The starting design was an 80-residue helical minibinder, modelled against a heme-binding protein from Pseudomonadota. All structures and binding outcomes described here came from computation, and none was measured.

Target sequence: MTGRSRLFGGLALAVMLPATGANAAQELTLDMAETMADACYARAVEAGWLPVNITILDDGGNLKYFRRMDDAFIGSIQISQLKAKTSAMLPFSTRFVGDEIAYKDPAKPHGIQHVPGVVVFPGGLPIKLADGTPIGSIGISGATADQDEECAQAAIDAIADALQ

Starting design: SEEKEKLVSYLLNGEFEEFIELAKEKGLDREDAYDILDIAANILQKILQKFPELDEDFREEFMEEYEEEAEEAIEEYLSQ

Folding the sequences together gives this model.
């Protein structure tokens, strides 16, 4: 910063809230997270799947909301968290990362699945606004990987209006 | 534009068939398609940079693989 000229450019700019709506961009609220978890929960019960763990993170990968269905395996708690974290850091479904990046060409080994905490099987999805801006992620674990992903998708579908 | 945002979103989601379909509808040429990819790649790069778990070598490798996949889709579209 060239602020030795006694101008407060950096400070004034750093402190000023934008007059636009940048801070008014949608953030993942608790109400949204609860709605998402309710939708996945309802889908899993209706379908008769094994019980799941539901992890929802904000856009920084920090825990926003967690729900464990009764009898969900304790081991799948951490897996749901890793699926959500993977989709926060690599803002794609964990299926896409596995299918299209990690294992696309088995003749060319790719080490992405060996990054600590990266999971490359279905059940993690990013939560994005219509313009592609990620605001969070969801990870589901406890049923089959396909069912986990379906639960995550039902959760996102339940808040589709808020993502516009 | 709204159409440009949708094209960028398709690339960011890895929805390459949807990207190709809209690109055809709008008559994108090579320069337009690669401009859209540049926008998507820049956004993705910034997202990856938020996470210290992803070191620079990993981010570069991931971006290389992602861009290769997206470029294959664009070239398939342009070859039709």
């Amino acid at each position: 910063m060239t602020g030795r000229s006694r101008l407060f450019g950096g400070l004034a700019l750093a402190v000023m809230l934008p007059a636009t709506g940048a801070n008014a961009a949608q953030e993942l609220t608790l109400d949204m997270a609860e709605t998402m978890a309710d939708a996945c929960y309802a889908r899993a019960v209706e379908a008769g799947w094994l019980p799941v763990n539901i992890t929802i993170l904000d856009d920084g990968g920090n825990l926003k909301y967690f729900r464990r269905m009764d009898d969900a395996f304790i081991g799948s708690i951490q897996i749901s968290q890793l699926k959500a974290k993977t989709s926060a850091m690599l803002p794609f479904s964990t299926r896409f990362v596995g299918d299209e990046i990690a294992y696309k060409d088995p003749a060319k080994p790719h080490g992405i699945q060996h990054v600590p905490g990266v999971v490359v099987f279905p059940g993690g999805l990013p939560i994005k606004l219509a313009d592609g801006t990620p605001i969070g992620s969801i990870g589901i674990s406890g049923a089959t990987a396909d069912q986990d992903e379906e639960c995550a998708q039902a959760a996102i579908d339940a808040i589709a209006d808020a993502l516009q | 534009s709204e159409e440009k945002e949708k094209l960028v979103s398709y690339l960011l989601n890895g929805e390459f068939e949807e990207f190709i379909e809209l690109a055809k509808e709008k008559g994108l040429d090579r320069e337009d398609a690669y401009d859209i990819l540049d926008i998507a790649a820049n956004i993705l790069q910034k997202i990856l940079q938020k996470f210290p778990e992803l070191d620079e070598d990993f981010r570069e490798e991931f971006m290389e693989e992602y861009e290769e996949e997206a470029e294959e889709a664009i070239e398939e579209y342009l070859s039709q």

The binder lay mainly across the target's M89, L90, P91 and F92, a largely nonpolar stretch running from a helix into a loop. It covered this patch with L44, I47 and L48 from its third helix, F51 and L54 from the following loop, and F58, F62 and Y66 from its fourth helix. Around the edge, the binder's K50, E53 and E69 formed salt bridges with the target's D59, K85 and K104, respectively. In the binder's first helix, L12 and N13 hydrogen-bonded to the target's K128.

Each design was made by mutating the best binder so far, called the parent sequence, and was compared with it.

Adding K50->N and Y66->F to the binder was predicted to make binding much weaker. K50 had held the target's D59 through a salt bridge and a backbone hydrogen bond, while Y66 had rested against the target's F92. The mutations removed a charge and a hydroxyl, but the design could not be placed reliably on the target, so its contacts could not show which loss mattered.

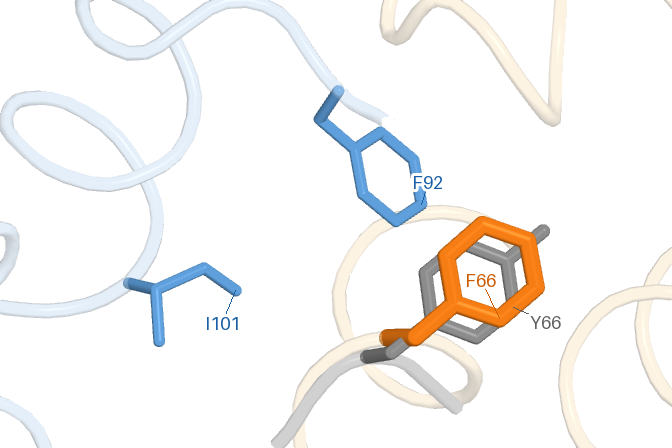
Y66->F beside the target's F92 and I101, with the old side chain in gray, the new one in orange and target residues in blue. These views use one predicted model apiece and draw its polar contacts as dashes; some don't hold up in repeat predictions, and the text doesn't count them.

For E65->A, in the fourth helix, the computed verdict was stabilizing for binding. Alanine touched the target's I101 and H110, just as glutamate had. It probably helped by keeping those contacts without holding a charge against nonpolar I101, and alanine also suits helices well. This design became the parent sequence.

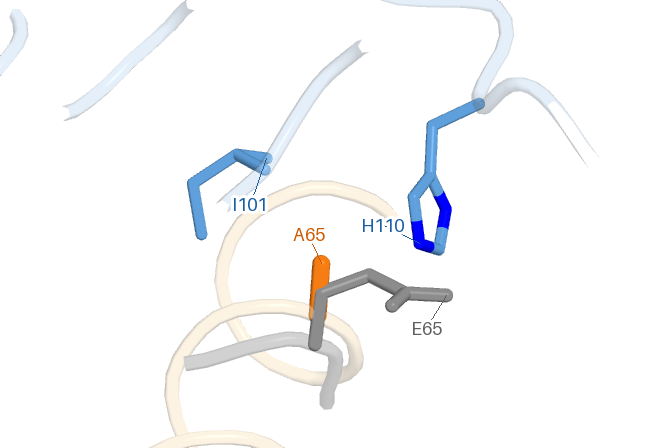
E65->A with the target's I101 and H110.

As a variant of the parent sequence, L48->G with E53->W was a far weaker predicted binder. L48 had leaned on the target's L90, and E53 had paired with the target's K85 while touching M89. No trustworthy complex emerged. Glycine removes a nonpolar side chain and tends to loosen a helix, while tryptophan cannot form a salt bridge, so either could have contributed.

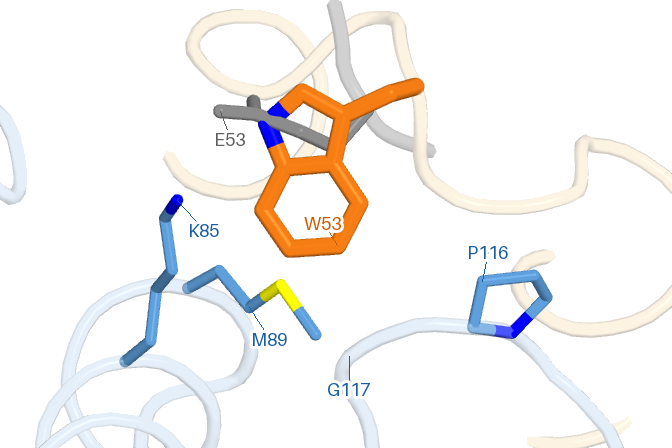
E53->W with the target's K85, M89, P116 and G117.

Per the model, K50->Y with E61->I severely impaired recognition of the target. Again there was no dependable pose to inspect. E61 had only grazed the target's H110 and G111, whereas K50 had been paired with D59. Both designs that replaced K50 fared badly, which suggested that its charge mattered, although each carried a second mutation.

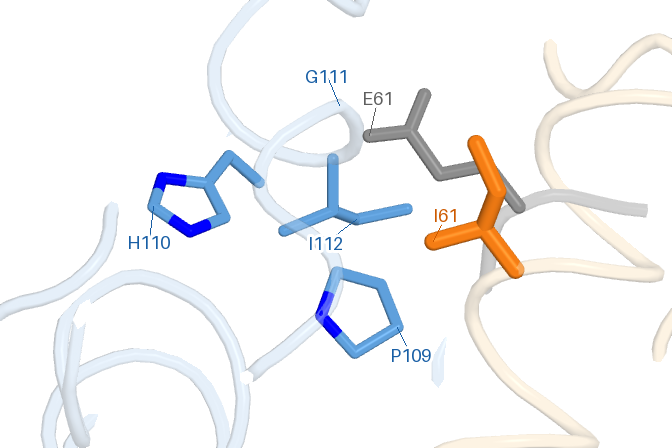
E61->I with the target's P109, H110, G111 and I112.

With I47->H, in the third helix, predicted binding went up. Histidine kept isoleucine's contacts with the target's P91 and P134 and added a hydrogen bond to the backbone of the target's A88. Its flat ring can lie against prolines while offering a polar nitrogen, which plausibly explained the gain. The mutation was carried forward.

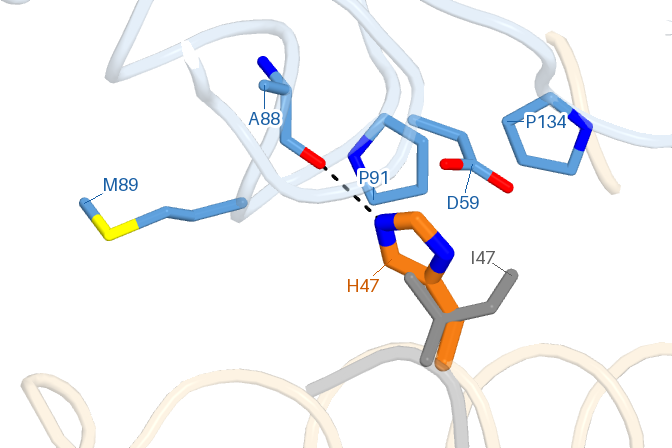
I47->H with the target's D59, A88, M89, P91 and P134.

Introducing L54->N and E69->G left predicted binding about the same. In the binder's loop, position 54 exchanged a nonpolar contact with the target's M89 for a hydrogen bond to that residue's backbone. Glycine at 69 gave up the salt bridge to the target's K104, but also removed a negative charge near the target's E100. Gains and losses may have cancelled, and the parent sequence was retained.

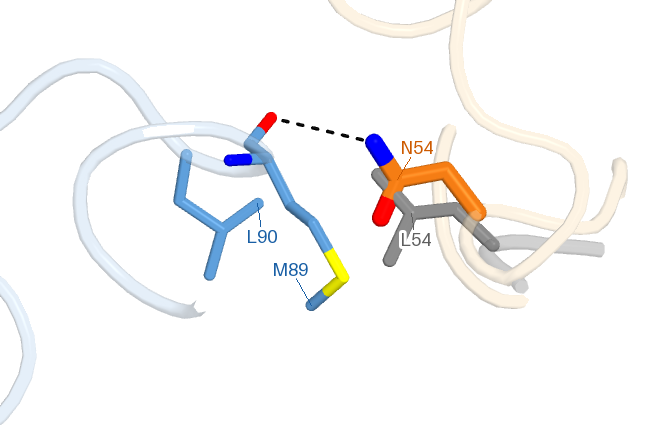
L54->N with the target's M89 and L90.

Adding E53->P and E69->D was expected to weaken binding. Proline still touched the target's M89 but lost the salt bridge to K85. Aspartate behaved much like the glutamate it replaced, pairing with the target's K104 while remaining near the like-charged E100. The clearer loss was therefore at position 53, although the two effects were not separated.

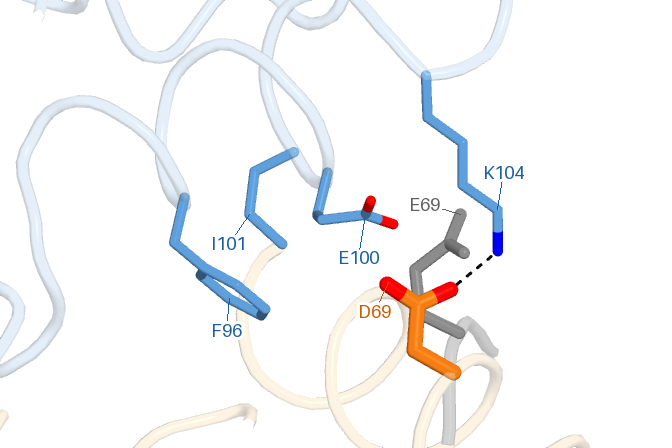
E69->D with the target's F96, E100, I101 and K104.

The pair L12->F and E72->D was judged by the model to destabilize binding. L12 had touched the target's G132 and made a backbone hydrogen bond to K128; phenylalanine lost both and met the target's P134 instead. D72 preserved a salt bridge that E72 had been making to the target's K104. The binder's N13 and E61 gained contacts with the target's K128 and G111, respectively, but these apparently did not compensate for the changes.

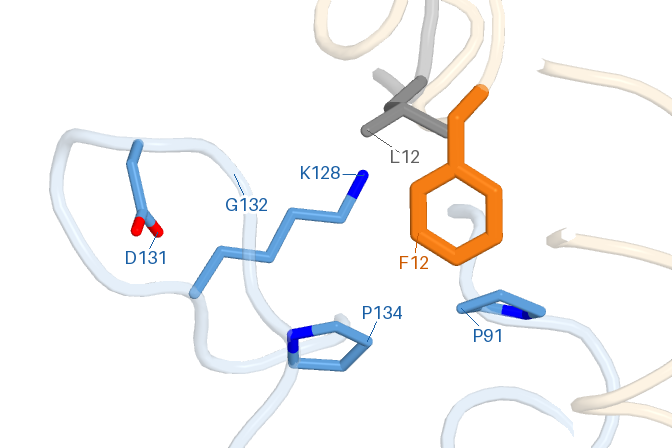
L12->F with the target's P91, K128, D131, G132 and P134.

The design carrying L48->A and E72->A was a weaker predicted binder than the parent sequence. Alanine at 48 no longer reached the target's L90 and only brushed M89, while alanine at 72 lost the salt bridge to the target's K104. A central nonpolar contact and a peripheral charge pair disappeared together, so the cost could not be assigned to either alone.

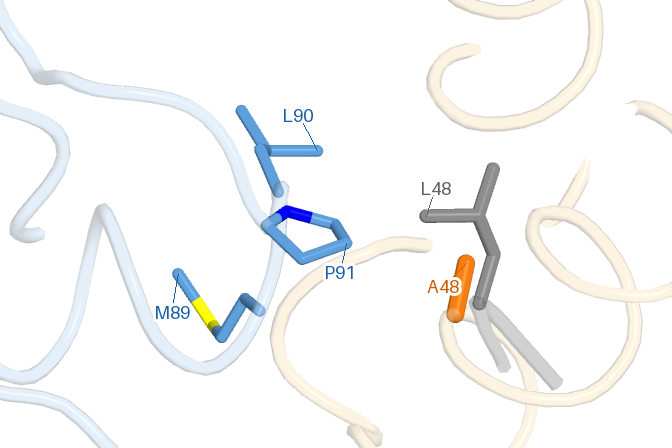
L48->A with the target's M89, L90 and P91.

According to the model, E61->L left recognition of the target essentially intact. Leucine settled against the target's H110, which glutamate had only skimmed, yet the closer contact brought no clear benefit and was not kept. This tolerance of a nonpolar residue at 61 also pointed toward K50->Y as the likelier problem in the earlier pair, though isoleucine need not behave like leucine.

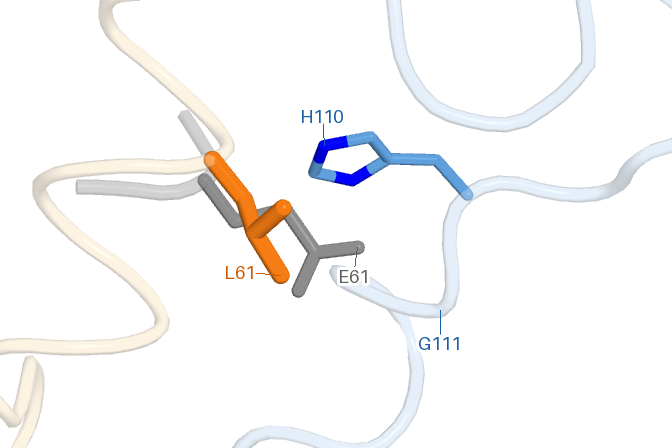
E61->L with the target's H110 and G111.

With L44->R, predicted binding fell steeply. Arginine kept leucine's contacts with the target's P91 and F92 and even hydrogen-bonded to the backbone of L90. However, it brought a positive charge into a nonpolar patch and close to the target's K128. Elsewhere, the binder's E53 and A65 lost contact with the target's M89 and I101, while N13 gained contact with K128. The misplaced charge probably cost more than the hydrogen bond returned.

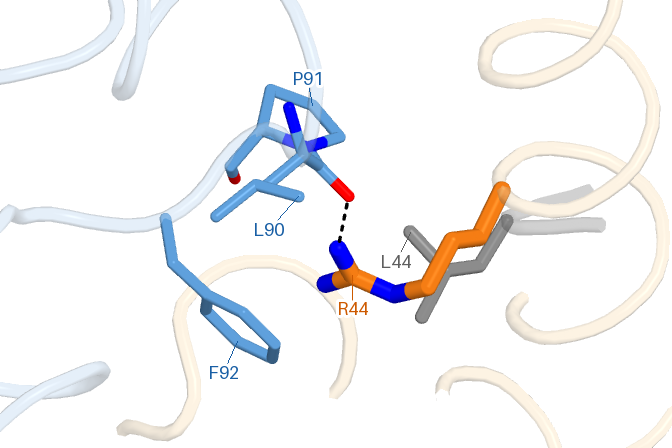
L44->R with the target's L90, P91 and F92.

Introducing E69->L and L78->F raised predicted binding. Leucine lay against the target's E100 and K104, whose side chains both have nonpolar stems. It sacrificed the salt bridge to K104 but ended the repulsion with E100. Position 78 made no lasting contact with the target before or after, so position 69 offered the more direct explanation, although an indirect effect of F78 remained possible. Both mutations entered the parent sequence.

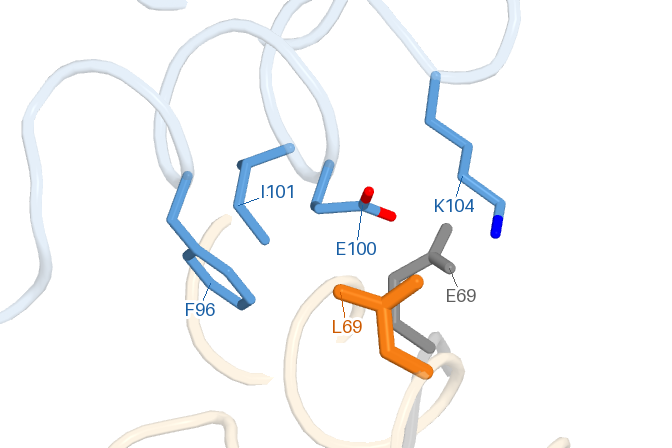
E69->L with the target's F96, E100, I101 and K104.

Adding Q45->L and F58->T was predicted to tighten binding. F58 had touched the target's L90, I112 and V115, whereas threonine reached only V115. Neither glutamine nor leucine at 45 engaged the target consistently. The contacts did not explain the improvement, which might have come from how the binder's helices fitted together. Both mutations were carried forward.

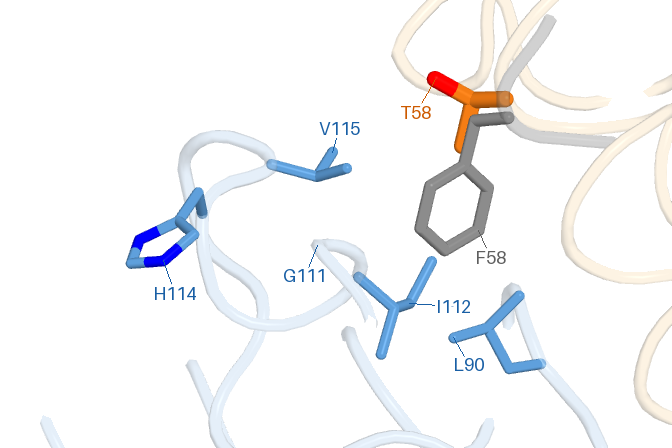
F58->T with the target's L90, G111, I112, H114 and V115.

For G14->Y, in the loop after the first helix, the modelled verdict was destabilizing for binding. Glycine had hardly reached the target's F92 and F96; tyrosine pressed against both and hydrogen-bonded to S93. Meanwhile, the binder's F16 lost its own contact with F96. Tyrosine may have displaced this neighbor, or strained a turn better suited to glycine.

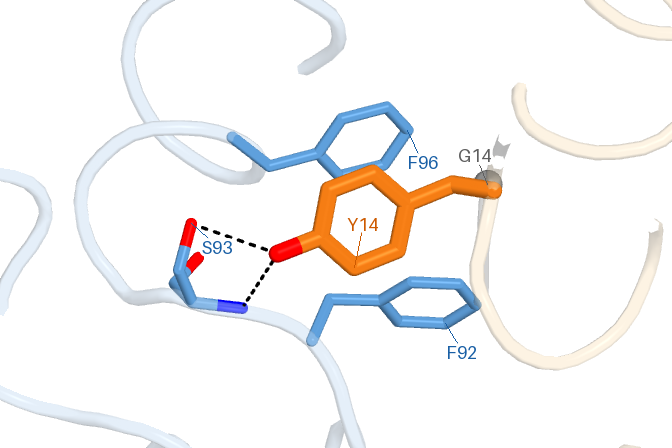
G14->Y with the target's F92, S93 and F96.

As a variant of the parent sequence, L44->F was predicted to bind far more weakly. Where leucine had sat snugly against the target's P91 and F92, phenylalanine made only glancing contact with M89, L90 and P91, and the binder shifted. Its H47, F51 and F62 found new contacts, but its S9, L12 and F16 lost their hold on the target's D131, K128 and F96. Taken with the arginine result, this suggested that the site had little room for anything larger than leucine.

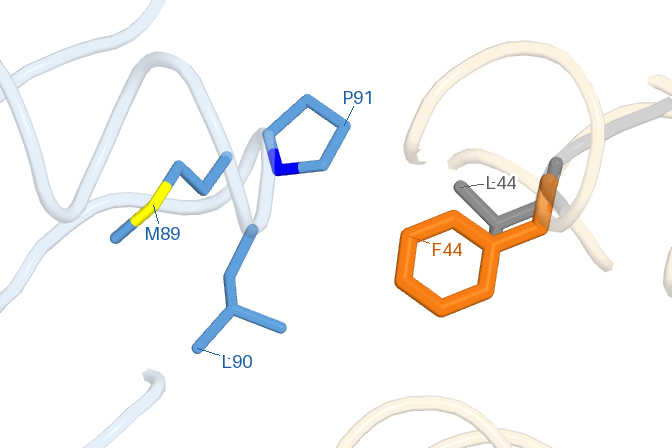
L44->F with the target's M89, L90 and P91, showing the old binder laid onto the new pose.

Per the model, F62->V greatly impaired recognition of the target. From the fourth helix, phenylalanine had spanned the target's L90, F92, I101 and I112. Valine made only faint contact with L90 and I112, and the binder's L48 also lost touch with L90. Valine was nonpolar but apparently too small to fill this hollow.

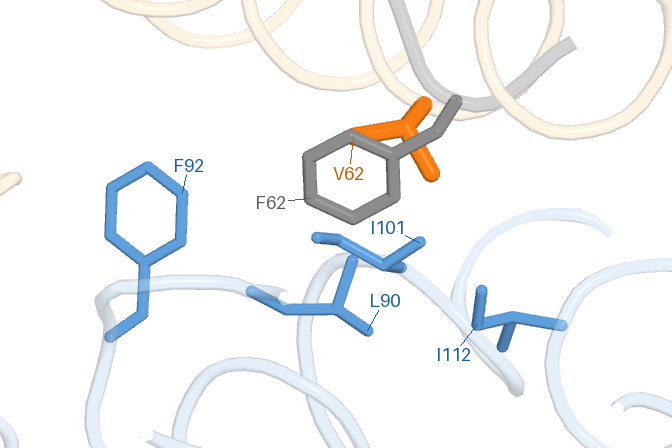
F62->V with the target's L90, F92, I101 and I112.

With F62->N, predicted binding likewise dropped sharply. Of phenylalanine's partners on the target, asparagine kept only I112, and the binder's A65 came away from I101. Since a small polar residue and a small nonpolar one both fared badly, the broad nonpolar surface of the ring was probably what this site needed.

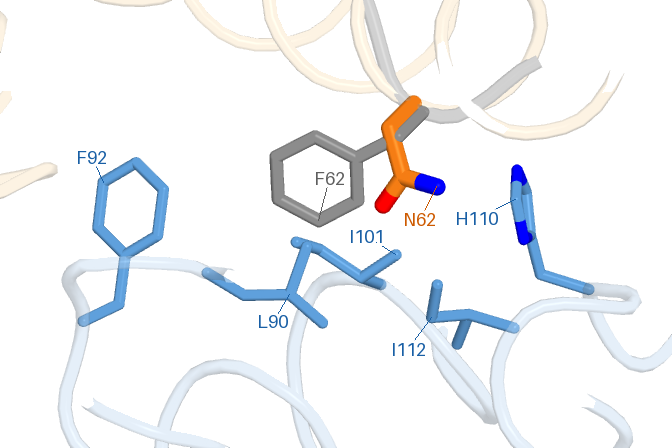
F62->N with the target's L90, F92, I101, H110 and I112.

Introducing A65->L lowered predicted binding. Alanine in this parent sequence touched the target's I101, and leucine reached H110 as well. The binder's E61 also gained a hydrogen bond to H110, but its F62 lost the target's I112 and its F16 lost F96. With alanine outperforming both glutamate and leucine, small size seemed to matter here, perhaps by letting the helix sit close.

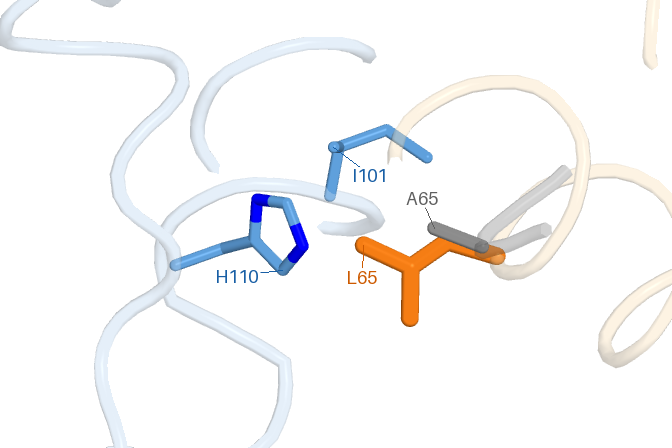
A65->L with the target's I101 and H110.

The best design overall carried Q45->L, I47->H, F58->T, E65->A, E69->L and L78->F. It had a confidently modelled interface and was predicted to bind far better than the starting design.

Final design: SEEKEKLVSYLLNGEFEEFIELAKEKGLDREDAYDILDIAANILLKHLQKFPELDEDTREEFMEAYEELAEEAIEEYFSQ

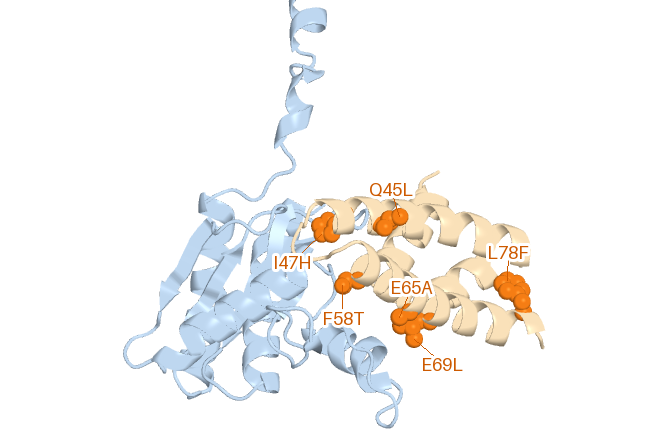
The whole final complex, with the target in pale blue, the binder in pale orange and the side chains that differ from the start as orange spheres.

The predictions favored a binder that covered the target's nonpolar patch with side chains of closely matched size. The clearest preferences were for leucine at binder position 44, against the target's P91 and F92, and phenylalanine at 62, among L90, F92, I101 and I112. Histidine at 47 suited the target's prolines while reaching the backbone of A88, and alanine at 65 suited the close approach to I101.

Evidence from paired mutations was less certain. It favored keeping the binder's L12, L48, K50 and E53, the last two opposite the target's D59 and K85, and placing an uncharged leucine at 69 beside the target's E100 and K104. Position 61 tolerated either glutamate or leucine, and 58 did not need an aromatic ring.

The predictions disfavored positive charge or extra bulk at binder position 44, a smaller residue at 62, and large side chains at 14 or 65. New contacts were a poor guide on their own, since several mutations that made them also loosened the fit elsewhere and lowered predicted binding.